Substitutions in a minibinder designed against a MerR HTH family regulatory protein

The target was a MerR HTH family regulatory protein from Micrococcaceae.

Target sequence: METSTFLKTMDEVSKMTRIPLATLRFYRHLGSKGPKSALIGGRVMYREQDVIDWVNAAFDSVSK

Starting binder sequence: SAEFEALVERILGLAASGRGIEEIARLFREILRRLKRMDPGDPEVREQLQDLREAARVIIDHLKDPEDRARLREVLRELDEYARELAQ

The two are predicted to dock like this:
Amino acid sequence: METSTFLKTMDEVSKMTRIPLATLRFYRHLGSKGPKSALIGGRVMYREQDVIDWVNAAFDSVSK
Amino acid sequence: SAEFEALVERILGLAASGRGIEEIARLFREILRRLKRMDPGDPEVREQLQDLREAARVIIDHLKDPEDRARLREVLRELDEYARELAQ
Repeated sequence: METSTFLKTMDEVSKMTRIPLATLRFYRHLGSKGPKSALIGGRVMYREQDVIDWVNAAFDSVSK
Repeated sequence: SAEFEALVERILGLAASGRGIEEIARLFREILRRLKRMDPGDPEVREQLQDLREAARVIIDHLKDPEDRARLREVLRELDEYARELAQ
């Protein structure tokens, strides 16, 4: 069974992407980097697809 | 802990605003001092020290002023030294 849309915590995003938690925290403070996030029930949450899109966008931006 | 998380969030917020390299360095060293007062066998010490080192690295990578980068590299060396002591 596949669930195509999940809410992920920042810690879970860090683990699935191998990006340091501190980097994700810093990107939120910058406001212009990192995957989309939202406060849901007082906790920072990410949609899994937004994380995937963000990673893909990083690869796409390395054009030469 | 919540206290350490709040201090690291403050550091990250200051760095993101482009302000206060001296305050950032002071906060890093304050957290290190608190970690050194904890039991070195407490897994939270290693965990928080690693979080702190990662924060220093991402901030250094972000900074543009070479003197600011050098200031935080000095702090990172202090953090790395304690990490090595814990691994002994």

All structures were computed, and each effect on binding was inferred from an assessment of the modelled interface rather than measured.

In the first round, the substitution E5Q was predicted to be harmless but of no benefit, so the starting design remained the running best. Glu5, in the binder's first helix, had formed a backbone hydrogen bond with the target's Arg25, whereas glutamine only grazed that residue. Glutamine is similar in size to glutamate but uncharged, which suggested that little depended on a negative charge here.

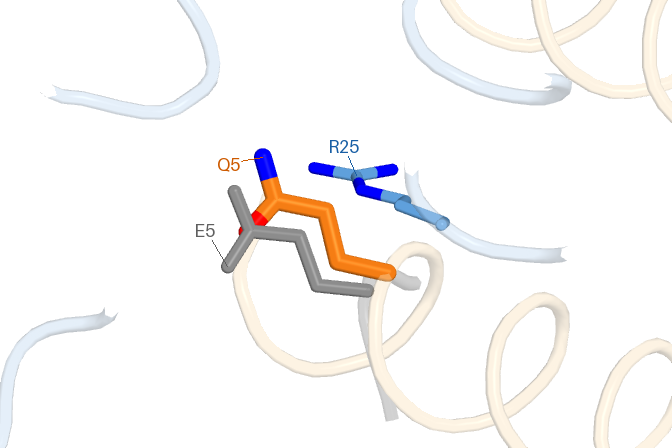
E5Q beside target Arg25, with the old side chain in gray, the new one in orange and the target in blue. Dashes in these pictures mark polar contacts in a single prediction; only those that persist from model to model count as bonds in the text.

V8F, in round 2, was predicted to be helpful and was carried forward. Valine at this first-helix position had rested against the target's Arg25, and phenylalanine did the same, while Ile59 in the binder's third helix gained a contact with target Phe26. An aromatic ring offers an arginine side chain a broader surface than valine does. The benefit may have come from that fuller packing, from the added contact on the third helix, or from both.

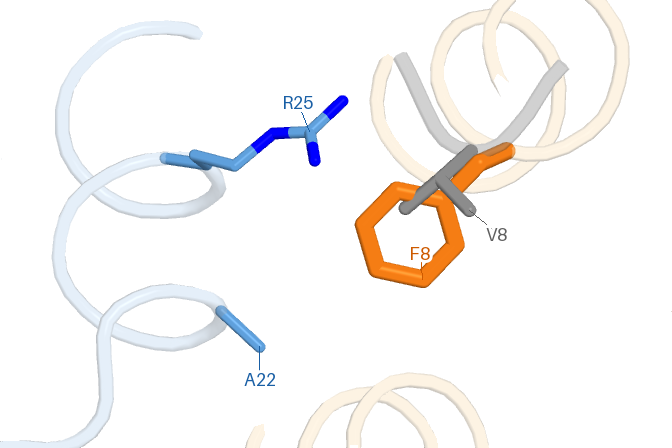
V8F with target residues Ala22 and Arg25.

Round 3 tested E9R, which was predicted to be very harmful and was discarded. Glu9, in the binder's first helix, had formed a salt bridge with target Arg25 and a hydrogen bond with target His29. With arginine in its place, the binder could not be positioned reliably on the target. The charge reversal probably replaced an attraction to Arg25 with a repulsion, and it also removed the carboxylate that had paired with His29.

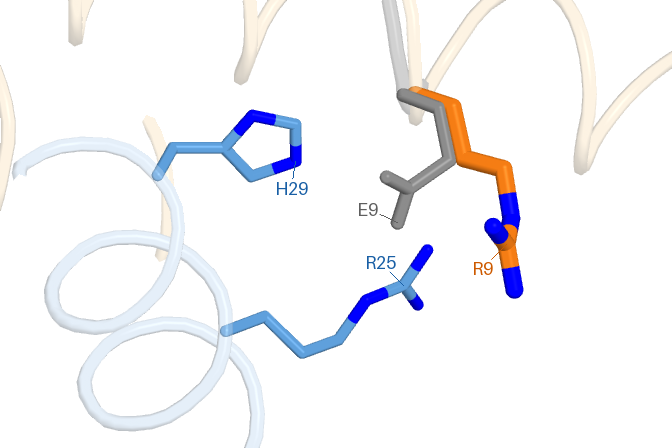
E9R laid onto the earlier design's pose, with target Arg25 and His29.

The prediction for L12K in round 4 was that it would be severely harmful, and leucine was retained. From the first helix, the binder's Leu12 had lain against Arg25, Phe26 and His29 of the target. The lysine variant gave no trustworthy bound arrangement. A likely reason is that a charged amine is costly to bury against an aromatic surface, particularly next to a positively charged arginine.

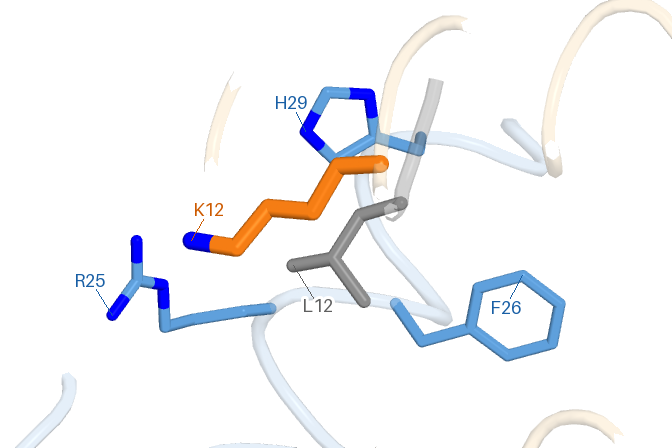
L12K superimposed on the earlier design's pose, with target Arg25, Phe26 and His29.

In round 5, E54D was predicted to be helpful, and it joined V8F in the running best. Both glutamate and aspartate at this position in the binder's third helix touched Pro20, a loop residue of the target. The substitution kept the negative charge and shortened the side chain by a methylene group. The shorter acid may have fitted more comfortably beside the proline, but the unchanged contact did not explain the gain.

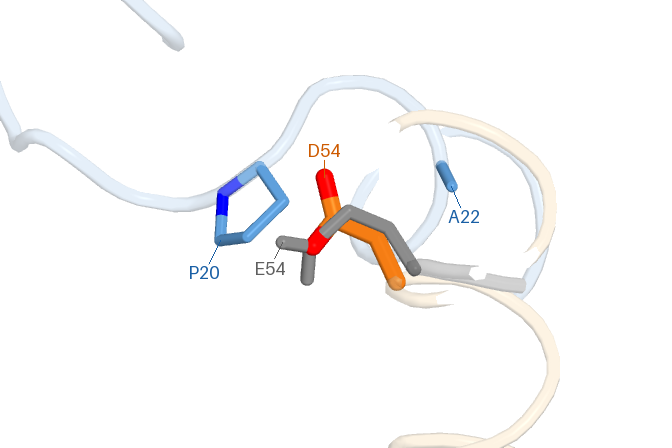
E54D with target residues Pro20 and Ala22.

V58L followed in round 6 and was predicted to be strongly harmful, so it was dropped. Leucine reached the same target residues, Thr23 and Phe26, as Val58 had from the binder's third helix. Elsewhere, however, binder Phe8 lost its contact with target Arg25, and binder Asp54 lost its contact with target Pro20. The longer side chain may have acted as a wedge in a tight space, holding other parts of the binder away from the target.

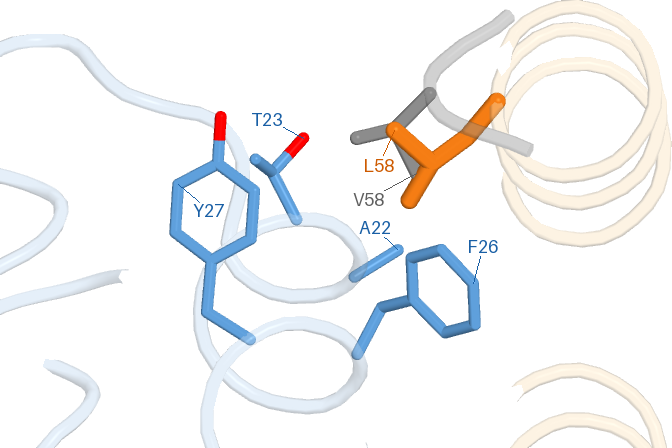
V58L among target residues Ala22, Thr23, Phe26 and Tyr27.

Round 7 introduced I21F, whose predicted effect was neutral, and the running best was unchanged. Position 21 lay in the binder's second helix, where neither isoleucine nor phenylalanine made a persistent contact with the target. The binder's Phe8 picked up a contact with target Ala22, without evident benefit. Exchanging one hydrophobic residue for another outside the interface appeared to matter little.

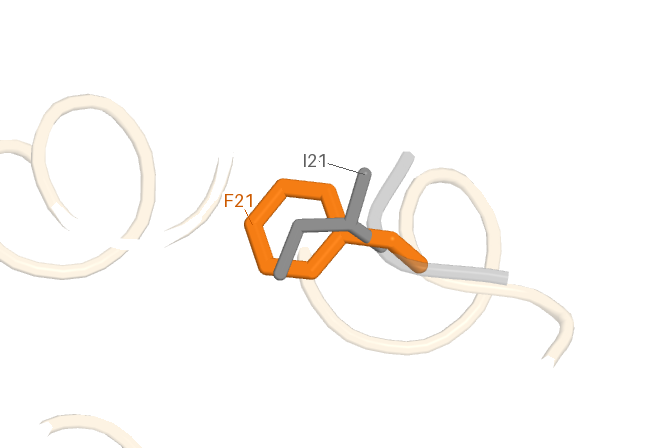
I21F, with no target residue near enough to be drawn.

A16P, the substitution in round 8, was predicted to be harmless, though it brought no improvement and was not kept. In the running best, Ala16 of the first helix touched the target's His29 and Leu30. Proline preserved those contacts and also reached target Phe26. Proline often disrupts a helix because it lacks a backbone amide hydrogen, but its compact ring seemed to be accommodated here, perhaps with the extra packing offsetting some backbone strain.

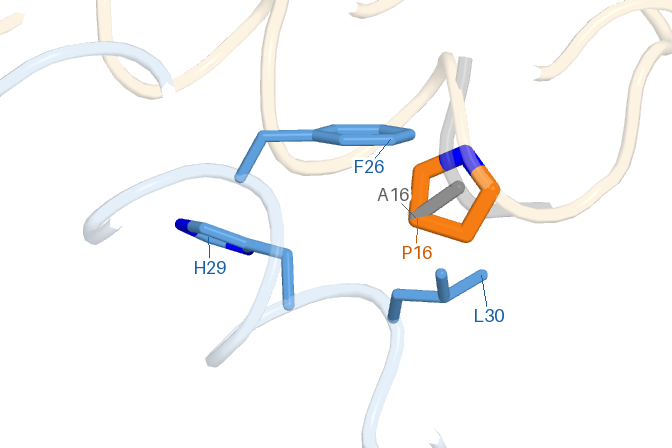
A16P with target residues Phe26, His29 and Leu30.

For E5D in round 9, the prediction was again that the change was harmless, and glutamate stayed in the running best. By this stage the binder's Glu5 formed a salt bridge with target Arg25, which the shorter aspartate scarcely reached. Together with E5Q, this suggested that the interaction from position 5 was dispensable, possibly because binder Glu9 already supplied a negative charge to the same arginine.

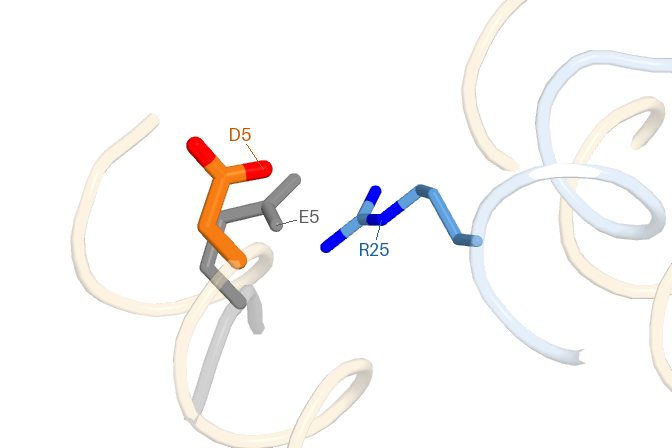
E5D next to target Arg25.

Round 10 combined E9N/L12I/D54A, a set predicted to be highly harmful and therefore rejected. Beforehand, binder Glu9 had bonded with target Arg25 and His29, binder Leu12 had packed against those residues and Phe26, and binder Asp54 had touched target Pro20. No dependable complex was obtained for the variant. Asparagine could not supply the salt bridge, isoleucine altered the shape of a central hydrophobic contact, and alanine removed the acid at position 54. Any of these could have contributed, and this round did not separate them.

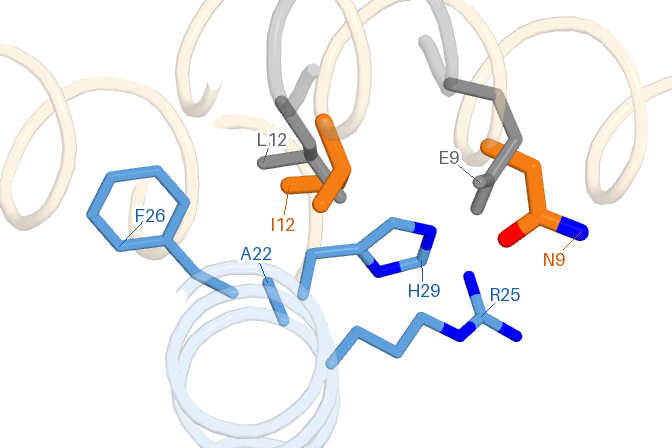
L12I and E9N with target residues Ala22, Arg25, Phe26 and His29.

In round 11, A15L was predicted to be very harmful and was not adopted. The methyl group of Ala15, in the binder's first helix, had sat against the target's Phe26, but with leucine the placement of the binder became uncertain. Leucine ordinarily packs well with an aromatic ring, so size was a more plausible problem than chemistry. The helix probably approached Phe26 too closely to admit a large side chain.

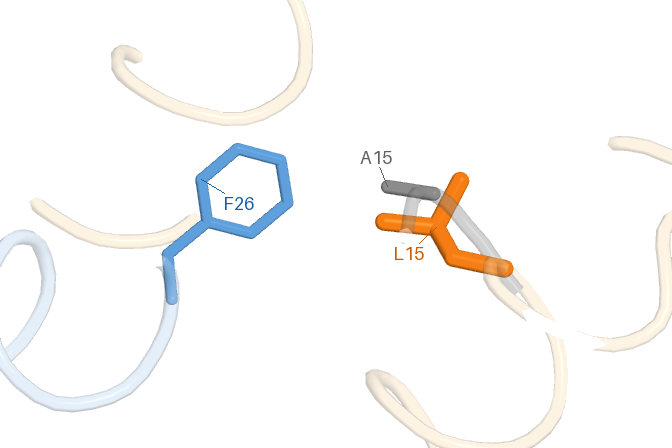
A15L beside target Phe26.

A25L/M38R/V58A, in round 12, was predicted to be helpful, and all three substitutions entered the running best. Binder positions 25, in the second helix, and 38, in a loop, had no lasting contact with the target before or after. At position 58, alanine kept the contact with target Thr23 but gave up the one that valine had made with target Phe26. Relief of crowding there would agree with the poor result for V58L. V58A was not tested alone, however, and the other substitutions might have acted through the binder's own fold or surface charge.

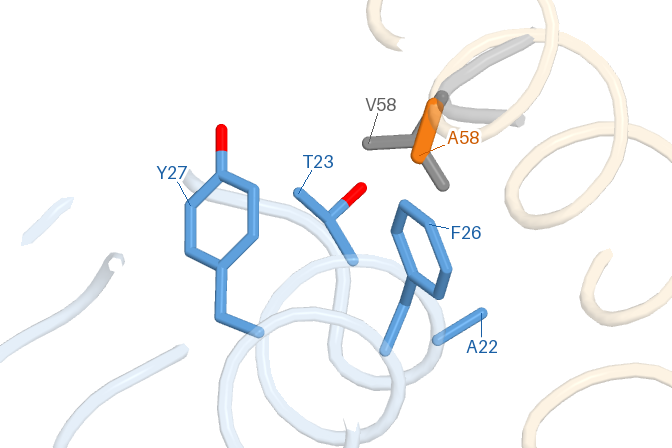
V58A among target residues Ala22, Thr23, Phe26 and Tyr27.

Round 13 brought together E5D/L12P/A15L, which was predicted to be severely harmful and was set aside. In the running best, Glu5 had formed its salt bridge with target Arg25, Leu12 had covered target Arg25, Phe26 and His29, and Ala15 had met target Phe26. The variant had no well-defined position on the target. On the previous running best, E5D alone had been tolerated and A15L alone had not, so A15L may have been sufficient to cause the loss. Proline within the first helix could have added to it by distorting the backbone.

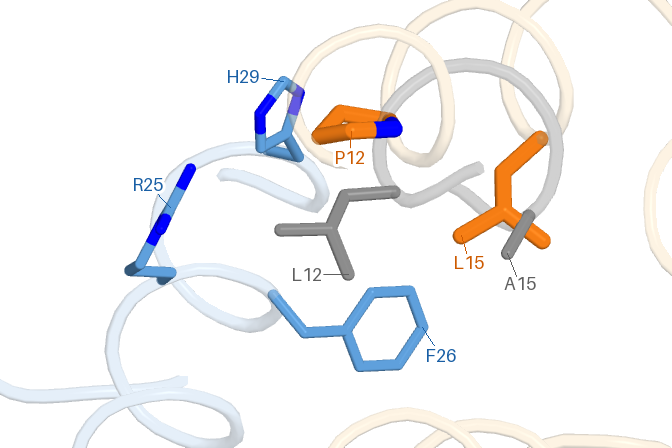
L12P and A15L laid onto the earlier design's pose, with target Arg25, Phe26 and His29.

Tested by itself in round 14, L12I was predicted to be harmful, and the binder kept Leu12. Isoleucine maintained leucine's contacts with the target's Phe26 and His29 but not the one with Arg25. The two side chains are equal in size, but isoleucine branches nearer the backbone. The result suggested that the site was sensitive to shape as well as hydrophobicity, and that L12I could have accounted for part of the larger loss in round 10.

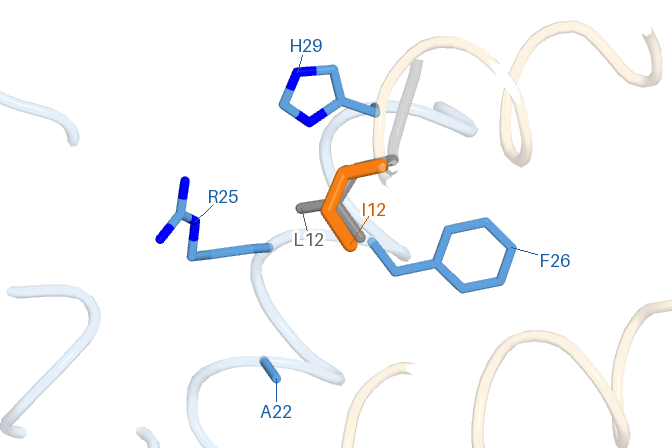
L12I with target residues Ala22, Arg25, Phe26 and His29.

A16H was examined in round 15, where it was predicted to be strongly harmful and was discarded. Like alanine, histidine lay against the target's His29 and Leu30, and it also formed a hydrogen bond to the backbone of His29. These contacts did not account for the loss. One possibility is that fitting a bulky polar ring into a close approach between the proteins cost more than the new hydrogen bond returned.

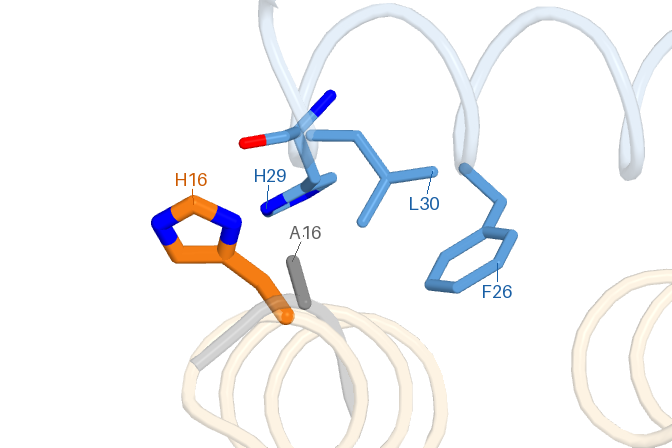
A16H with target residues Phe26, His29 and Leu30.

The substitution in round 16, L12M, was predicted to be harmful and left the running best as it was. Methionine still touched the target's Phe26 and His29, but it contacted target Ala22 in place of Arg25. Its flexible, unbranched chain preserved hydrophobic character, yet apparently filled the site less well than the forked end of leucine.

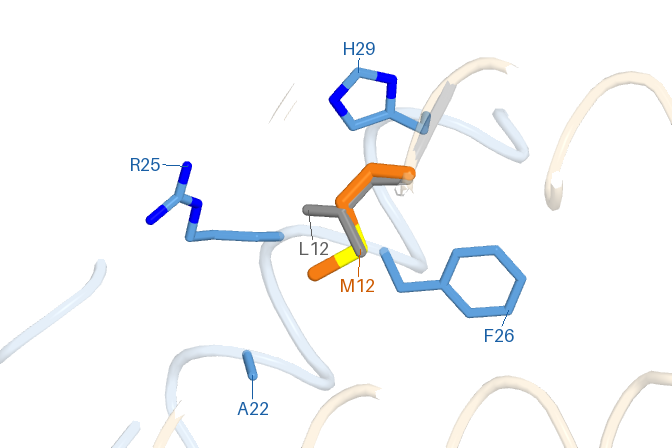
L12M with target residues Ala22, Arg25, Phe26 and His29.

In round 17, A16M was predicted to be very harmful, so alanine was retained. Methionine contacted the same target residues as alanine, His29 and Leu30, leaving no obvious explanation in the contacts. Comparison across binder position 16 was more informative. Compact alanine and proline were accepted, whereas polar histidine and nonpolar methionine both fared badly, which pointed to limited room as the likely cause.

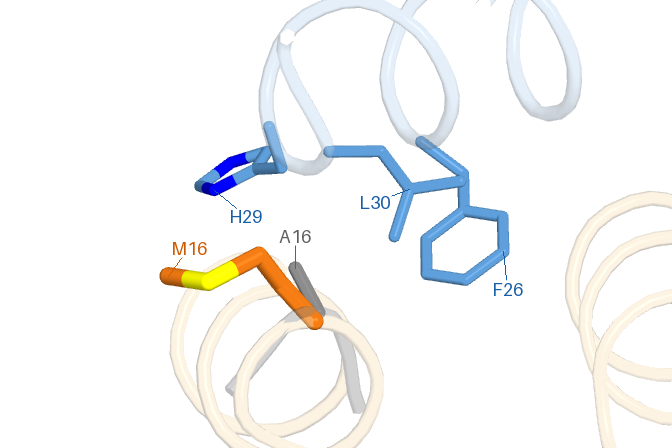
A16M with target residues Phe26, His29 and Leu30.

Round 18 tested L12A, a change predicted to be highly harmful and not carried forward. Alanine still touched the target's Arg25 and His29 but no longer reached Phe26, and added packing between binder Glu9 and target Arg25 did not compensate. Isoleucine and methionine, which had kept the Phe26 contact, had been less damaging. Hydrophobic coverage of that ring therefore seemed to be a major part of leucine's contribution.

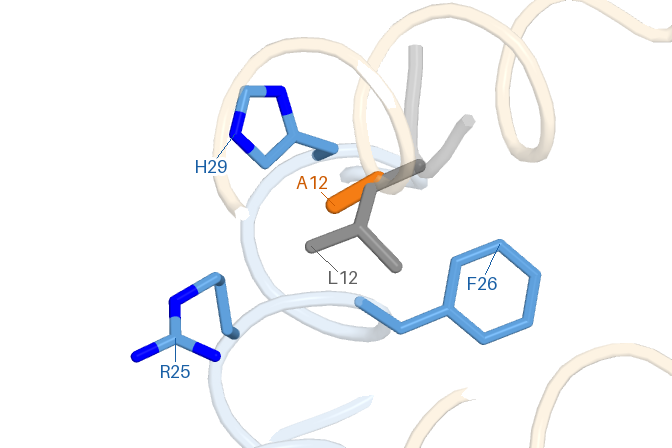
L12A with target residues Arg25, Phe26 and His29.

F8E/E9M/H62L, in round 19, was predicted to be severely harmful and was rejected. In the binder's first helix, Glu8 formed a salt bridge with target Arg25 where phenylalanine had packed, while Met9 merely rested against target His29, without the former salt bridge and hydrogen bond. In the third helix, Leu62 kept histidine's contacts with target Phe26 and Leu30 and also reached target Lys33. Binder Asp51 gained a salt bridge with Arg25, and binder Glu5 lost its own. The new charge pairs evidently did not make up for what was removed. Earlier rounds made the loss of Phe8 and Glu9 plausible causes, but the effect of H62L could not be isolated.

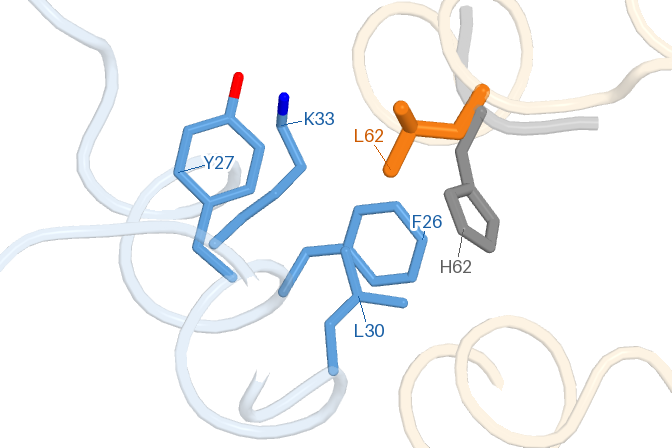
H62L with target residues Phe26, Tyr27, Leu30 and Lys33.

The best design overall was the one from round 12, which carried V8F/A25L/M38R/E54D/V58A. It was predicted to be a large improvement on the starting design, and its interface was modelled with confidence.

Final binder sequence: SAEFEALFERILGLAASGRGIEEILRLFREILRRLKRRDPGDPEVREQLQDLRDAARAIIDHLKDPEDRARLREVLRELDEYARELAQ

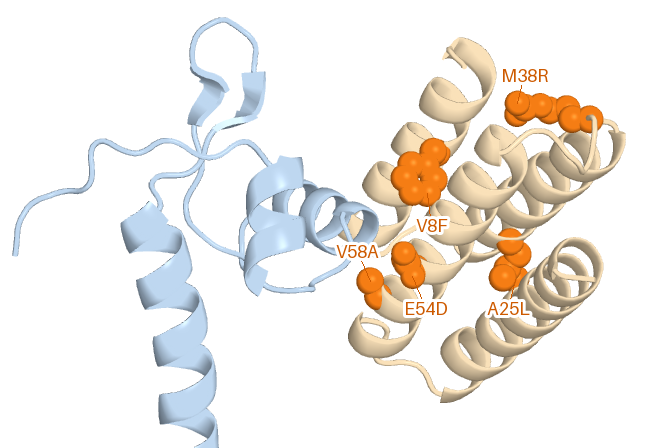
The whole final complex, with the target in pale blue, the binder in pale orange and the side chains that differ from the start as orange spheres.

Taken together, the predictions favored a binder whose first and third helices covered the target's Arg25, Phe26, His29 and Leu30 and extended to Pro20 and Thr23. On the first helix, they favored glutamate at position 9 to pair with target Arg25 and His29, leucine at 12 to span those residues and Phe26, and phenylalanine at 8 against Arg25. Compact residues were preferred at 15 and 16, with alanine suiting both, while position 5 tolerated glutamine or aspartate. On the third helix, the preferred residues were aspartate at 54 beside target Pro20 and a small side chain at 58 beside target Thr23. Binder Ile59 and His62 completed the packing around target Phe26, although neither was varied alone. The predictions disfavored a positive charge at 9 or 12, every tested replacement of Leu12, and added bulk at 15, 16 or 58, even where a larger side chain kept its contacts or gained a hydrogen bond.